# Antibody recognition of a Lactococcus DUF4411 protein

Target, a DUF4411 family protein from Lactococcus: MTKYLLDSNALIDAYDKLYPIGVFGSVWEWLITSKKFFITKQVYEELMAYDGDLKIWIQGHFEKNELIDEFIAVQEYALVADFLTSSGYWSEAGSGLWLNTSKTDPWLIAYGMHDSDCVIVTHENSSNPNPNSNSNSRKEPKIPFVASKNNVQVQHLWEVFSNENAVF

Starting antibody Fv: VH: QVQLVQSGAEVKKPGASVKVSCRASGYTFTDYLIHWVRQAPGQGLEWMGWSLPEHDITNYTQKFQGRVTLTTDTSINTAYMELSRLRPDDTAVYYCARTDVRSPFVSELDPWGQGTLVTVSS VL: QSVLTQPPSASGSPGQSVTISCTGTSNDPGLLPFVSWYQHHPGKAPKLMIYEVSKRASGVPDRFSGSKSGNTASLTVSGLQAEDEADYYCNSFPFFKKMVFGGGTKLTVL

Computed backbone of the complex, before any changes:
Amino acid sequence: MTKYLLDSNALIDAYDKLYPIGVFGSVWEWLITSKKFFITKQVYEELMAYDGDLKIWIQGHFEKNELIDEFIAVQEYALVADFLTSSGYWSEAGSGLWLNTSKTDPWLIAYGMHDSDCVIVTHENSSNPNPNSNSNSRKEPKIPFVASKNNVQVQHLWEVFSNENAVF
Amino acid sequence: QVQLVQSGAEVKKPGASVKVSCRASGYTFTDYLIHWVRQAPGQGLEWMGWSLPEHDITNYTQKFQGRVTLTTDTSINTAYMELSRLRPDDTAVYYCARTDVRSPFVSELDPWGQGTLVTVSS
Amino acid sequence: QSVLTQPPSASGSPGQSVTISCTGTSNDPGLLPFVSWYQHHPGKAPKLMIYEVSKRASGVPDRFSGSKSGNTASLTVSGLQAEDEADYYCNSFPFFKKMVFGGGTKLTVL
């Protein structure tokens, strides 16, 4: 059974811009009643720092004992970190944007490697870093590319709606 | 207020086992790795291994393979290090220390437990 | 497995500066992205002094500083005081792999 693991930015983008709850309440009801959507402990903490009504909505609908404990995927995290530093796609500055204490993205990918039922939901655009680029620093890693190189599936939220035949 | 408090000193004979406890307080126990580090007399600090509370995940130095067992009990916020088939050169002070699991490349061990002297002699 | 090499000893007179080096092996030069430094007085638990190469732990005086250049980290103790006499260890923890301590440096205040 597919588990949809939500990136913070997908939730923020959906709440603030794409599906404002005052107009699209049925979208948010479907998300909760489907019981297929999950967030990690770190994504939850990132959302609690977000200034807006989304954090109140998250608190009302995701109890802390329902959060994904991504720390079970520490061994997979080590593989993601090796890929980020050793693959040659990013400069030290570029890979460092992910390998810091505040970044949730490598943990999402690590958990997706750990649990084959997971699909990461993100609104990041796919980008293919060019290791032959002569820039001062290569761009920040992006979830779609890193996930694909680690055999983790990624969808945009509207792809999830389509694939699940969601009706609002 | 953040504390790691270890069990008391132990005297053991060669061939026995020892189990050292490390009780945590003042923080969210499951958000931190527990490391075990020892110092034999006249020697430097030697990392033994780490355990991740709740998930039964550990990593150890190859030197201790087959002799060390690291466990945690999240109901009482306590980590354990058990070392079996003790030898006289296992005589050391054994420390527990924590690091944030969210920072897997930051070697920030803080706080440390007070240390547990294990003496292995006939 | 990485090795962190420190000089076995260092010394200075009160008020001087002393620098202790910590060098990773050449066969894994990227292993040292972050280094921490620990002060260890005999009979006490080690104390975190510097983390993330250059950040001082809470309560650590300004006279302790850290830096990194290439595969070598450095701990500098300026304004040396008698209580700074201790063993100093660098360490690194690469991505949930095995943690590595340097061999330690005995700092003597003359």
């Amino acid at each position: 059974m597919t588990k949809y693991l939500l990136d913070s930015n997908a939730l923020i983008d959906a709440y603030d811009k794409l599906y404002p709850i005052g107009v699209f309440g049925s979208v948010w009801e479907w998300l909760i009643t489907s019981k297929k959507f999950f967030i990690t402990k770190q994504v939850y903490e990132e959302l609690m720092a977000y200034d807006g009504d989304l954090k109140i909505w998250i608190q009302g609908h995701f109890e802390k004992n329902e959060l994904i404990d991504e720390f079970i995927a520490v061994q997979e995290y080590a593989l993601v970190a090796d890929f980020l530093t050793s693959s040659g796609y990013w400069s030290e500055a570029g890979s460092g944007l992910w390998l810091n204490t505040s970044k949730t993205d490598p943990w999402l990918i690590a958990y997706g490697m750990h649990d084959s039922d997971c699909v990461i939901v993100t609104h990041e655009n796919s980008s293919n870093p060019n290791p032959n680029s002569n820039s001062n620093s290569r761009k920040e890693p992006k979830i779609p590319f890193v996930a694909s190189k680690n055999n983790v599936q990624v969808q945009h939220l509207w792809e999830v709606f389509s694939n699940e035949n969601a009706v609002f | 207020q953040v504390q790691l408090v270890q069990s008391g000193a132990e005297v053991k004979k060669p061939g026995a086992s020892v189990k050292v406890s490390c009780r945590a307080s003042g923080y969210t126990f499951t958000d931190y790795l527990i490391h075990w580090v020892r110092q034999a007399p006249g020697q430097g600090l030697e990392w033994m291994g780490w355990s991740l509370p709740e998930h039964d995940i550990t990593n150890y130095t190859q030197k201790f393979q087959g002799r060390v067992t690291l466990t945690t009990d999240t109901s009482i916020n306590t980590a354990y290090m058990e070392l079996s088939r003790l030898r006289p050169d296992d005589t050391a002070v054994y420390y527990c220390a924590r690091t944030d699991v969210r920072s897997p490349f930051v070697s920030e061990l803080d706080p440390w437990g007070q240390g547990t002297l294990v003496t292995v002699s006939s | 497995q990485s090795v962190l090499t420190q000089p076995p000893s260092a010394s200075g007179s009160p008020g001087q500066s002393v620098t202790i080096s910590c060098t990773g092996t050449s066969n894994d030069p990227g292993l040292l992205p972050f280094v921490s430094w620990y002060q260890h007085h005999p009979g006490k638990a080690p104390k975190l002094m510097i983390y993330e190469v250059s950040k001082r732990a809470s309560g650590v005086p300004d006279r302790f500083s850290g830096s990194k250049s290439g595969n070598t980290a450095s701990l500098t103790v300026s304004g040396l005081q008698a209580e700074d006499e201790a063993d100093y260890y660098c360490n690194s923890f690469p991505f949930f792999k095995k943690m590595v301590f340097g061999g330690g440096t005995k700092l003597t205040v003359l």

The site is largely helical. The heavy chain's CDR-H2 meets target D69, F71, I72 and V74, while CDR-H3 reaches target Q42, F71, Y77, L99 and N100. The light chain's CDR-L3 lies against target V74, Y77, A81, D82, T85, L99 and W107.

All structures and binding effects described here are computed, not measured. Residues are numbered sequentially along each chain, without an antibody numbering scheme. Each design is compared with the parent sequence, the best one up to that point.

## 1. Heavy L52N/H55N

With heavy L52N/H55N, predicted binding is greatly reduced. In the parent sequence, L52 rests on target F71, and H55 lies against target D69 and I72, hydrogen-bonding to D69. Two small amides probably cover this partly hydrophobic patch poorly, but the design has no reliable pose, and the swaps cannot be judged separately.

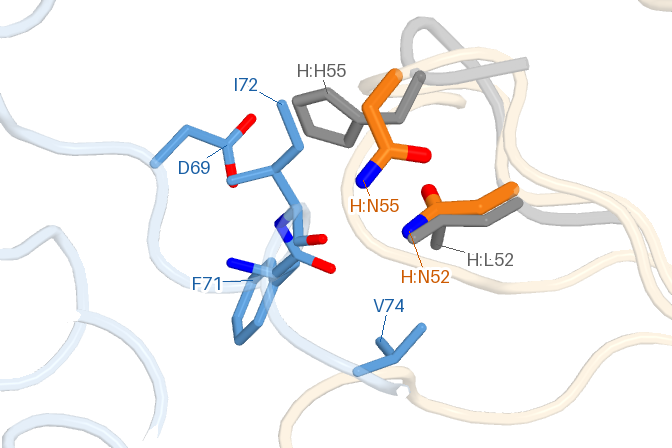
Heavy L52N/H55N laid onto the parent pose near target D69, F71, I72 and V74, with old side chains gray, new ones orange and target residues blue. Dashes in these pictures mark polar contacts in a single prediction; some don't hold up in repeat predictions, and the text doesn't count them.

## 2. Light F95G

Light F95G is predicted to be roughly neutral. The CDR-L3 ring contacts target A81, T85 and L99, whereas glycine only grazes target A78. Heavy F105 gains contact with A81, which may offset the missing ring. The parent sequence is retained.

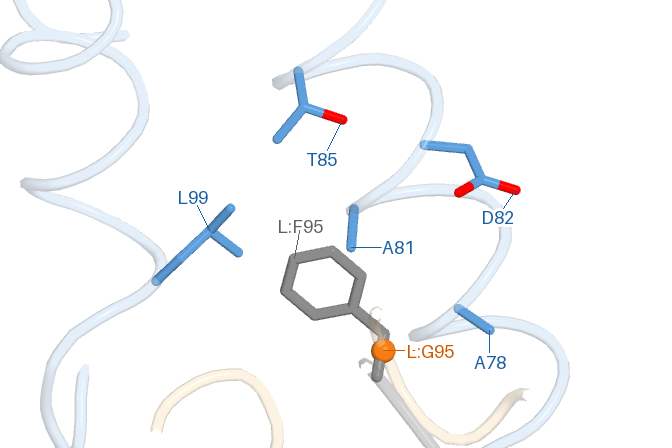
Light F95G with target A78, A81, D82, T85 and L99.

## 3. Heavy R102Q

The heavy R102Q design comes out far behind in the prediction. Arginine in CDR-H3 lies against target Q42 and F71. The shorter, neutral glutamine may cover them less well, although no dependable pose is available to test that idea.

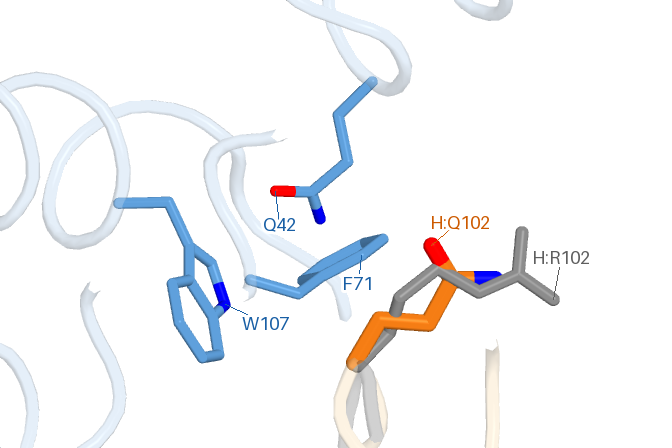
Heavy R102Q with target Q42, F71 and W107.

## 4. Heavy I57V/V106I

Predicted affinity is much lower for heavy I57V/V106I. In the parent sequence, I57 covers target I72 and V74, and V106 just brushes target T101. Removing a methyl group could loosen the first contact, and adding one could crowd CDR-H3. The new pose is too uncertain to distinguish these possibilities.

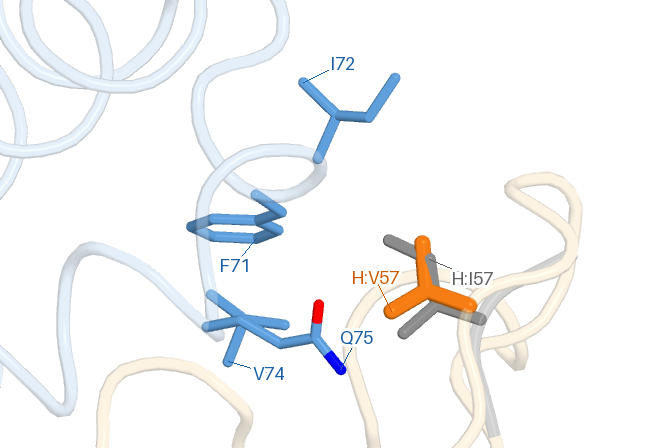
Heavy I57V with target F71, I72, V74 and Q75.

## 5. Heavy S107G

Heavy S107G improves predicted binding and is carried forward. Neither serine nor glycine makes a lasting contact with the target, and heavy L52 loses its contact with target F71, so the contacts do not explain the gain. Glycine's backbone freedom may help CDR-H3 settle.

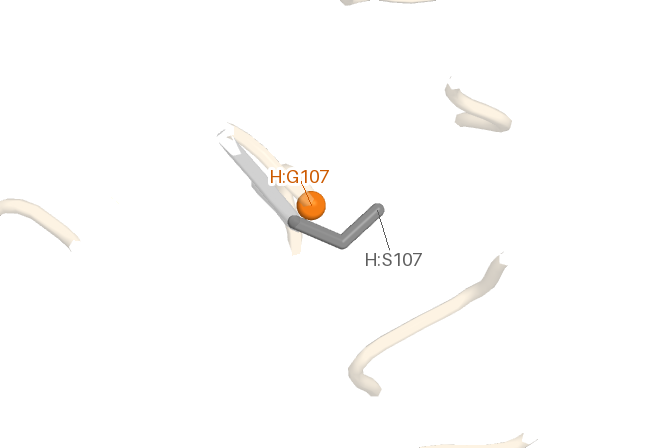
Heavy S107G, with no target residue near enough to draw.

## 6. Heavy F105Y / light F34N

Combining heavy F105Y with light F34N is predicted to be deleterious. Both rings recede from target L99: the firm contact of F105 becomes marginal with tyrosine, and the faint contact of F34 disappears with asparagine.

Heavy I57 gains target Q75, and the heavy S103 backbone hydrogen-bonds to target T101. However, heavy R102, heavy P104 and light F95 lose target Q42, Y77 and A78, respectively. Added polarity beside a leucine is a plausible cost, though neither swap is tested alone.

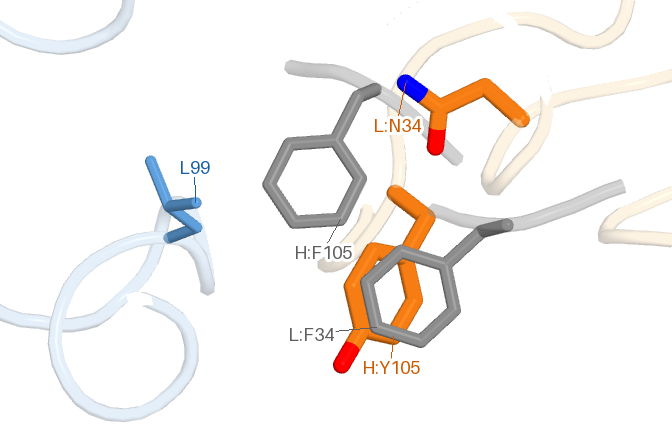
Heavy F105Y and light F34N with target L99.

## 7. Heavy P104F

The heavy P104F design is predicted to bind more tightly and becomes the parent sequence. Proline touches target Y77, whereas phenylalanine spreads across target V74, Y77 and A78, a hydrophobic helical face well suited to a broad ring.

Heavy L52, I57 and V101 also pick up target F71, Q75 and W107, respectively. Together these gains appear to outweigh the loss of a salt bridge that the parent sequence makes between heavy R102 and target E45, and of light F95's contacts with target A78 and A81.

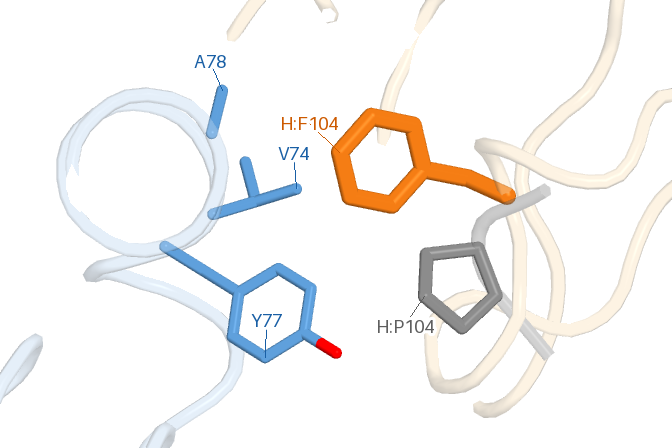
Heavy P104F with target V74, Y77 and A78.

## 8. Heavy V101R / light D28Y

Heavy V101R with light D28Y falls far behind in the prediction. Valine sits against target F71 and W107. Arginine keeps F71 and forms a salt bridge with target D69, but leaves W107 and approaches the like charge of target K41. Light position 28 has no persistent contact before or after.

The pose shifts: heavy L33 and W50 move onto F71, while heavy R102 trades F71 and target T101 for a salt bridge with target E45. A long, charged residue probably fits position 101 poorly, although the light-chain swap may contribute.

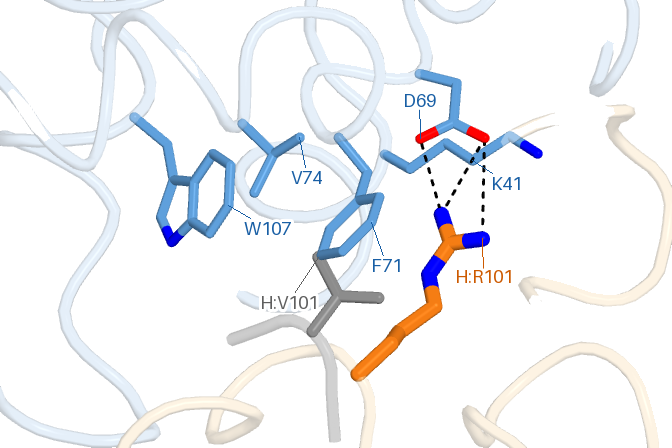
Heavy V101R with target K41, D69, F71, V74 and W107.

## 9. Light F95G

On the current parent sequence, light F95G sharply reduces predicted binding. The ring only skims target D82 and S86, and glycine holds no contact. Yet heavy F104 loses target V74 and A78, heavy L52 moves from target F71 to V74, and heavy F105 gains target A81.

The same swap is neutral in design 2, before heavy S107G/P104F. F95 may now help position the F104 ring, showing how a swap's effect can depend on its neighbors.

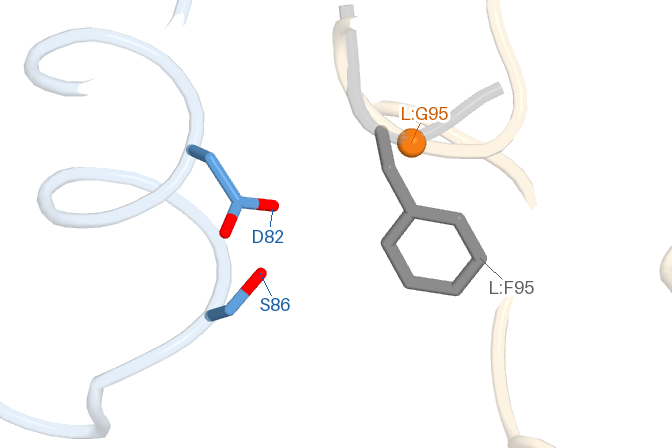
Light F95G with target D82 and S86.

## 10. Heavy L52W / light F95H

Much weaker binding is predicted for heavy L52W with light F95H. In the parent sequence, L52 contacts target F71, and F95 sits at the edge of target D82 and S86. Tryptophan could crowd CDR-H2, and the more polar histidine could unsettle CDR-L3, but without a trustworthy pose both remain conjecture.

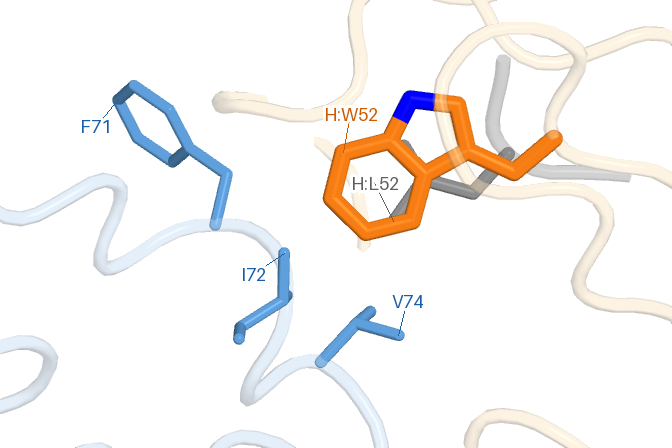
Heavy L52W with target F71, I72 and V74.

## 11. Light F93N

Predicted binding is essentially unchanged by light F93N. Neither residue engages the target consistently, which probably explains why this CDR-L3 position accepts a small amide in place of a ring. The swap is not kept.

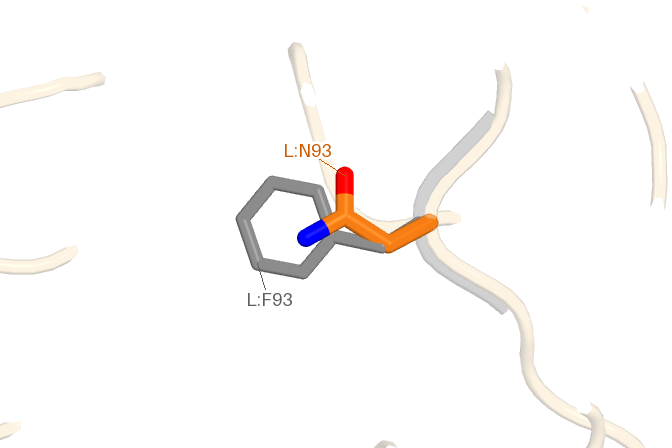
Light F93N, with no target residue close enough to show.

## 12. Heavy R102L

Heavy R102L is predicted to be strongly deleterious. Leucine keeps arginine's contacts with target Q42, F71 and T101 and adds target W107, which heavy V101 loses. These contacts alone do not account for so large a drop. As with glutamine, shorter reach may matter, and leucine also offers no polar tip to nearby acidic residues.

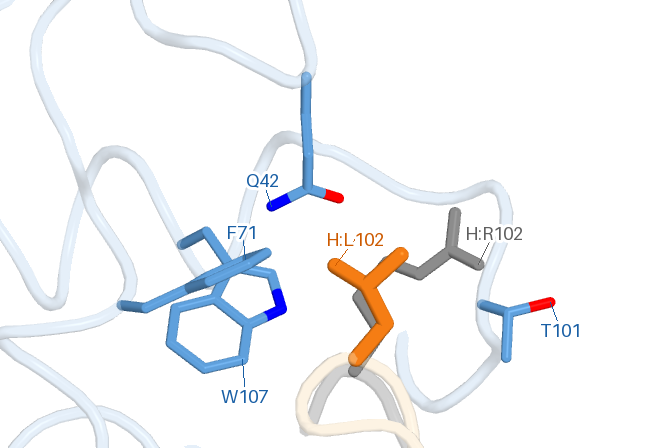
Heavy R102L with target Q42, F71, T101 and W107.

## 13. Heavy D31E / light P33M

Heavy D31E with light P33M comes out ahead in the prediction, and both swaps enter the parent sequence. Heavy position 31 gives up a glancing contact with target F71. In CDR-L1, proline has no stable contact, but the long, flexible methionine reaches target E92, S95 and L99.

Light P29 gains target S86, and heavy R102 regains its salt bridge with target E45. On the other side, light D28 nears the like charge of target D82, and heavy V101 and R102 lose target W107 and T101, respectively. The wider CDR-L1 footprint is a plausible source of the gain, but neither swap is isolated.

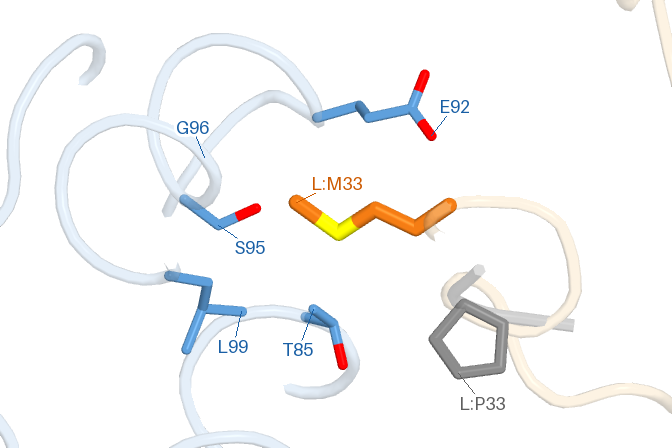
Light P33M with target T85, E92, S95, G96 and L99.

## 14. Heavy R102Y

With heavy R102Y, predicted affinity stays about level, and the parent sequence keeps arginine. Tyrosine gives up the salt bridge with target E45 but retains target Q42 and F71, adds contacts with target E70, T101 and W107, and hydrogen-bonds to E70. Heavy H55 also reaches F71.

Taken with the glutamine and leucine designs, this suggests that position 102 needs a long side chain with a flat, polar end, which need not be charged.

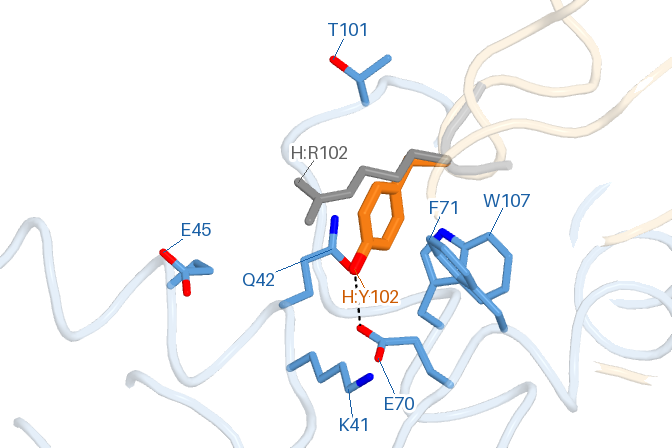
Heavy R102Y with target K41, Q42, E45, E70, F71, T101 and W107.

## 15. Heavy F104P

Restoring proline through heavy F104P lowers predicted affinity. Phenylalanine spans target V74, Y77, A78 and W107, while proline holds none of them. Light F95 and F96 gain contacts, but heavy W50, heavy I57 and light F34 lose target V74, Q75 and L99, respectively. The reversal agrees with design 7 in favoring the ring.

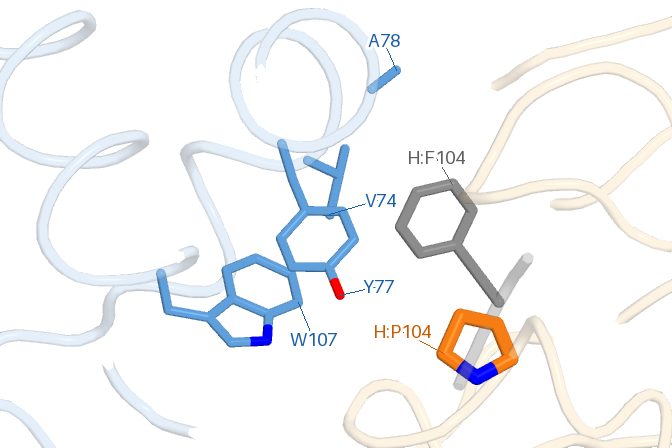
Heavy F104P with target V74, Y77, A78 and W107.

## 16. Light P29L

The light P29L design is predicted to bind far more weakly. Proline rests on target S86, whereas leucine finds no lasting partner, and the pose shifts. Light L31 replaces light M33 at target E92, light F95 gains target A81 and L99, and heavy F104 loses target A78. Proline's rigid backbone may hold CDR-L1 in a shape that supports the wider interface.

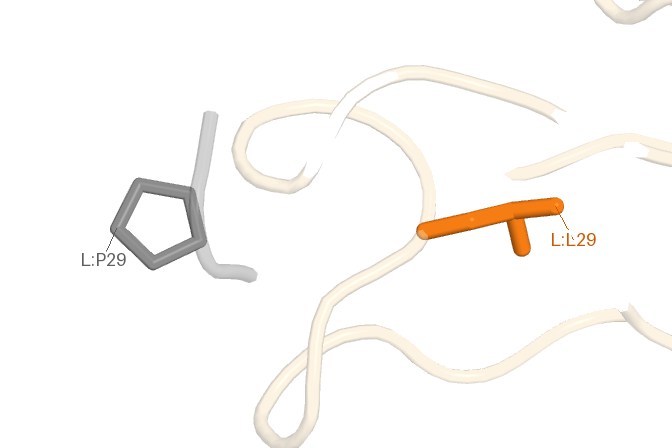
Light P29L, with the old binder laid onto the new pose and no target residue close enough to draw.

## The resulting antibody

Design 13 is the best overall, carrying heavy D31E/P104F/S107G and light P33M. Its predicted binding is far better than that of the starting antibody, and its interface is modelled with confidence.

Final sequence: VH: QVQLVQSGAEVKKPGASVKVSCRASGYTFTEYLIHWVRQAPGQGLEWMGWSLPEHDITNYTQKFQGRVTLTTDTSINTAYMELSRLRPDDTAVYYCARTDVRSFFVGELDPWGQGTLVTVSS VL: QSVLTQPPSASGSPGQSVTISCTGTSNDPGLLMFVSWYQHHPGKAPKLMIYEVSKRASGVPDRFSGSKSGNTASLTVSGLQAEDEADYYCNSFPFFKKMVFGGGTKLTVL

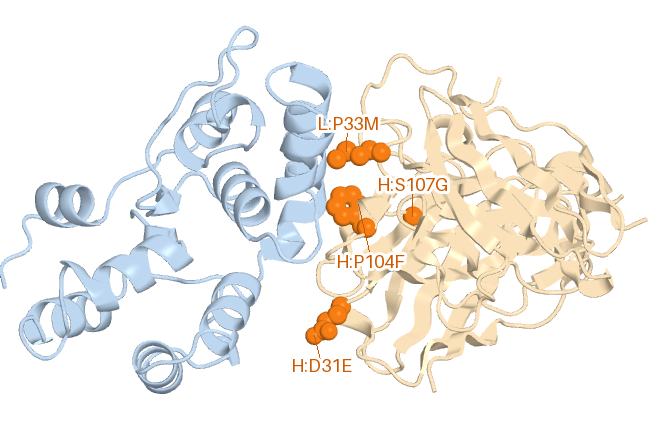
The final complex, with the target pale blue, the binder pale orange and side chains that differ from the start as orange spheres.

## What the target wants

The predictions favor hydrophobic coverage of the central helical face, with an aromatic ring at heavy 104 over target V74, Y77, A78 and W107. Heavy 102 needs reach and a polar end beside target Q42 and F71, supplied by arginine or tyrosine. Glycine is preferred to serine at heavy 107.

The favored design also places heavy V101 on target F71, heavy W50 and I57 on target V74, and heavy H55 in a hydrogen bond with target D69. Heavy F105 and light M33, F34 and F96 surround target L99, and light K68 forms a salt bridge with target E92. These contacts are not tested individually.

The predictions argue against glutamine or leucine at heavy 102, proline at heavy 104, leucine in place of light P29, and glycine in place of light F95 in the heavy F104/G107 background. Paired swaps suggest further caution about polar replacements near target L99, arginine at heavy 101, and changes to heavy L52, H55 or I57.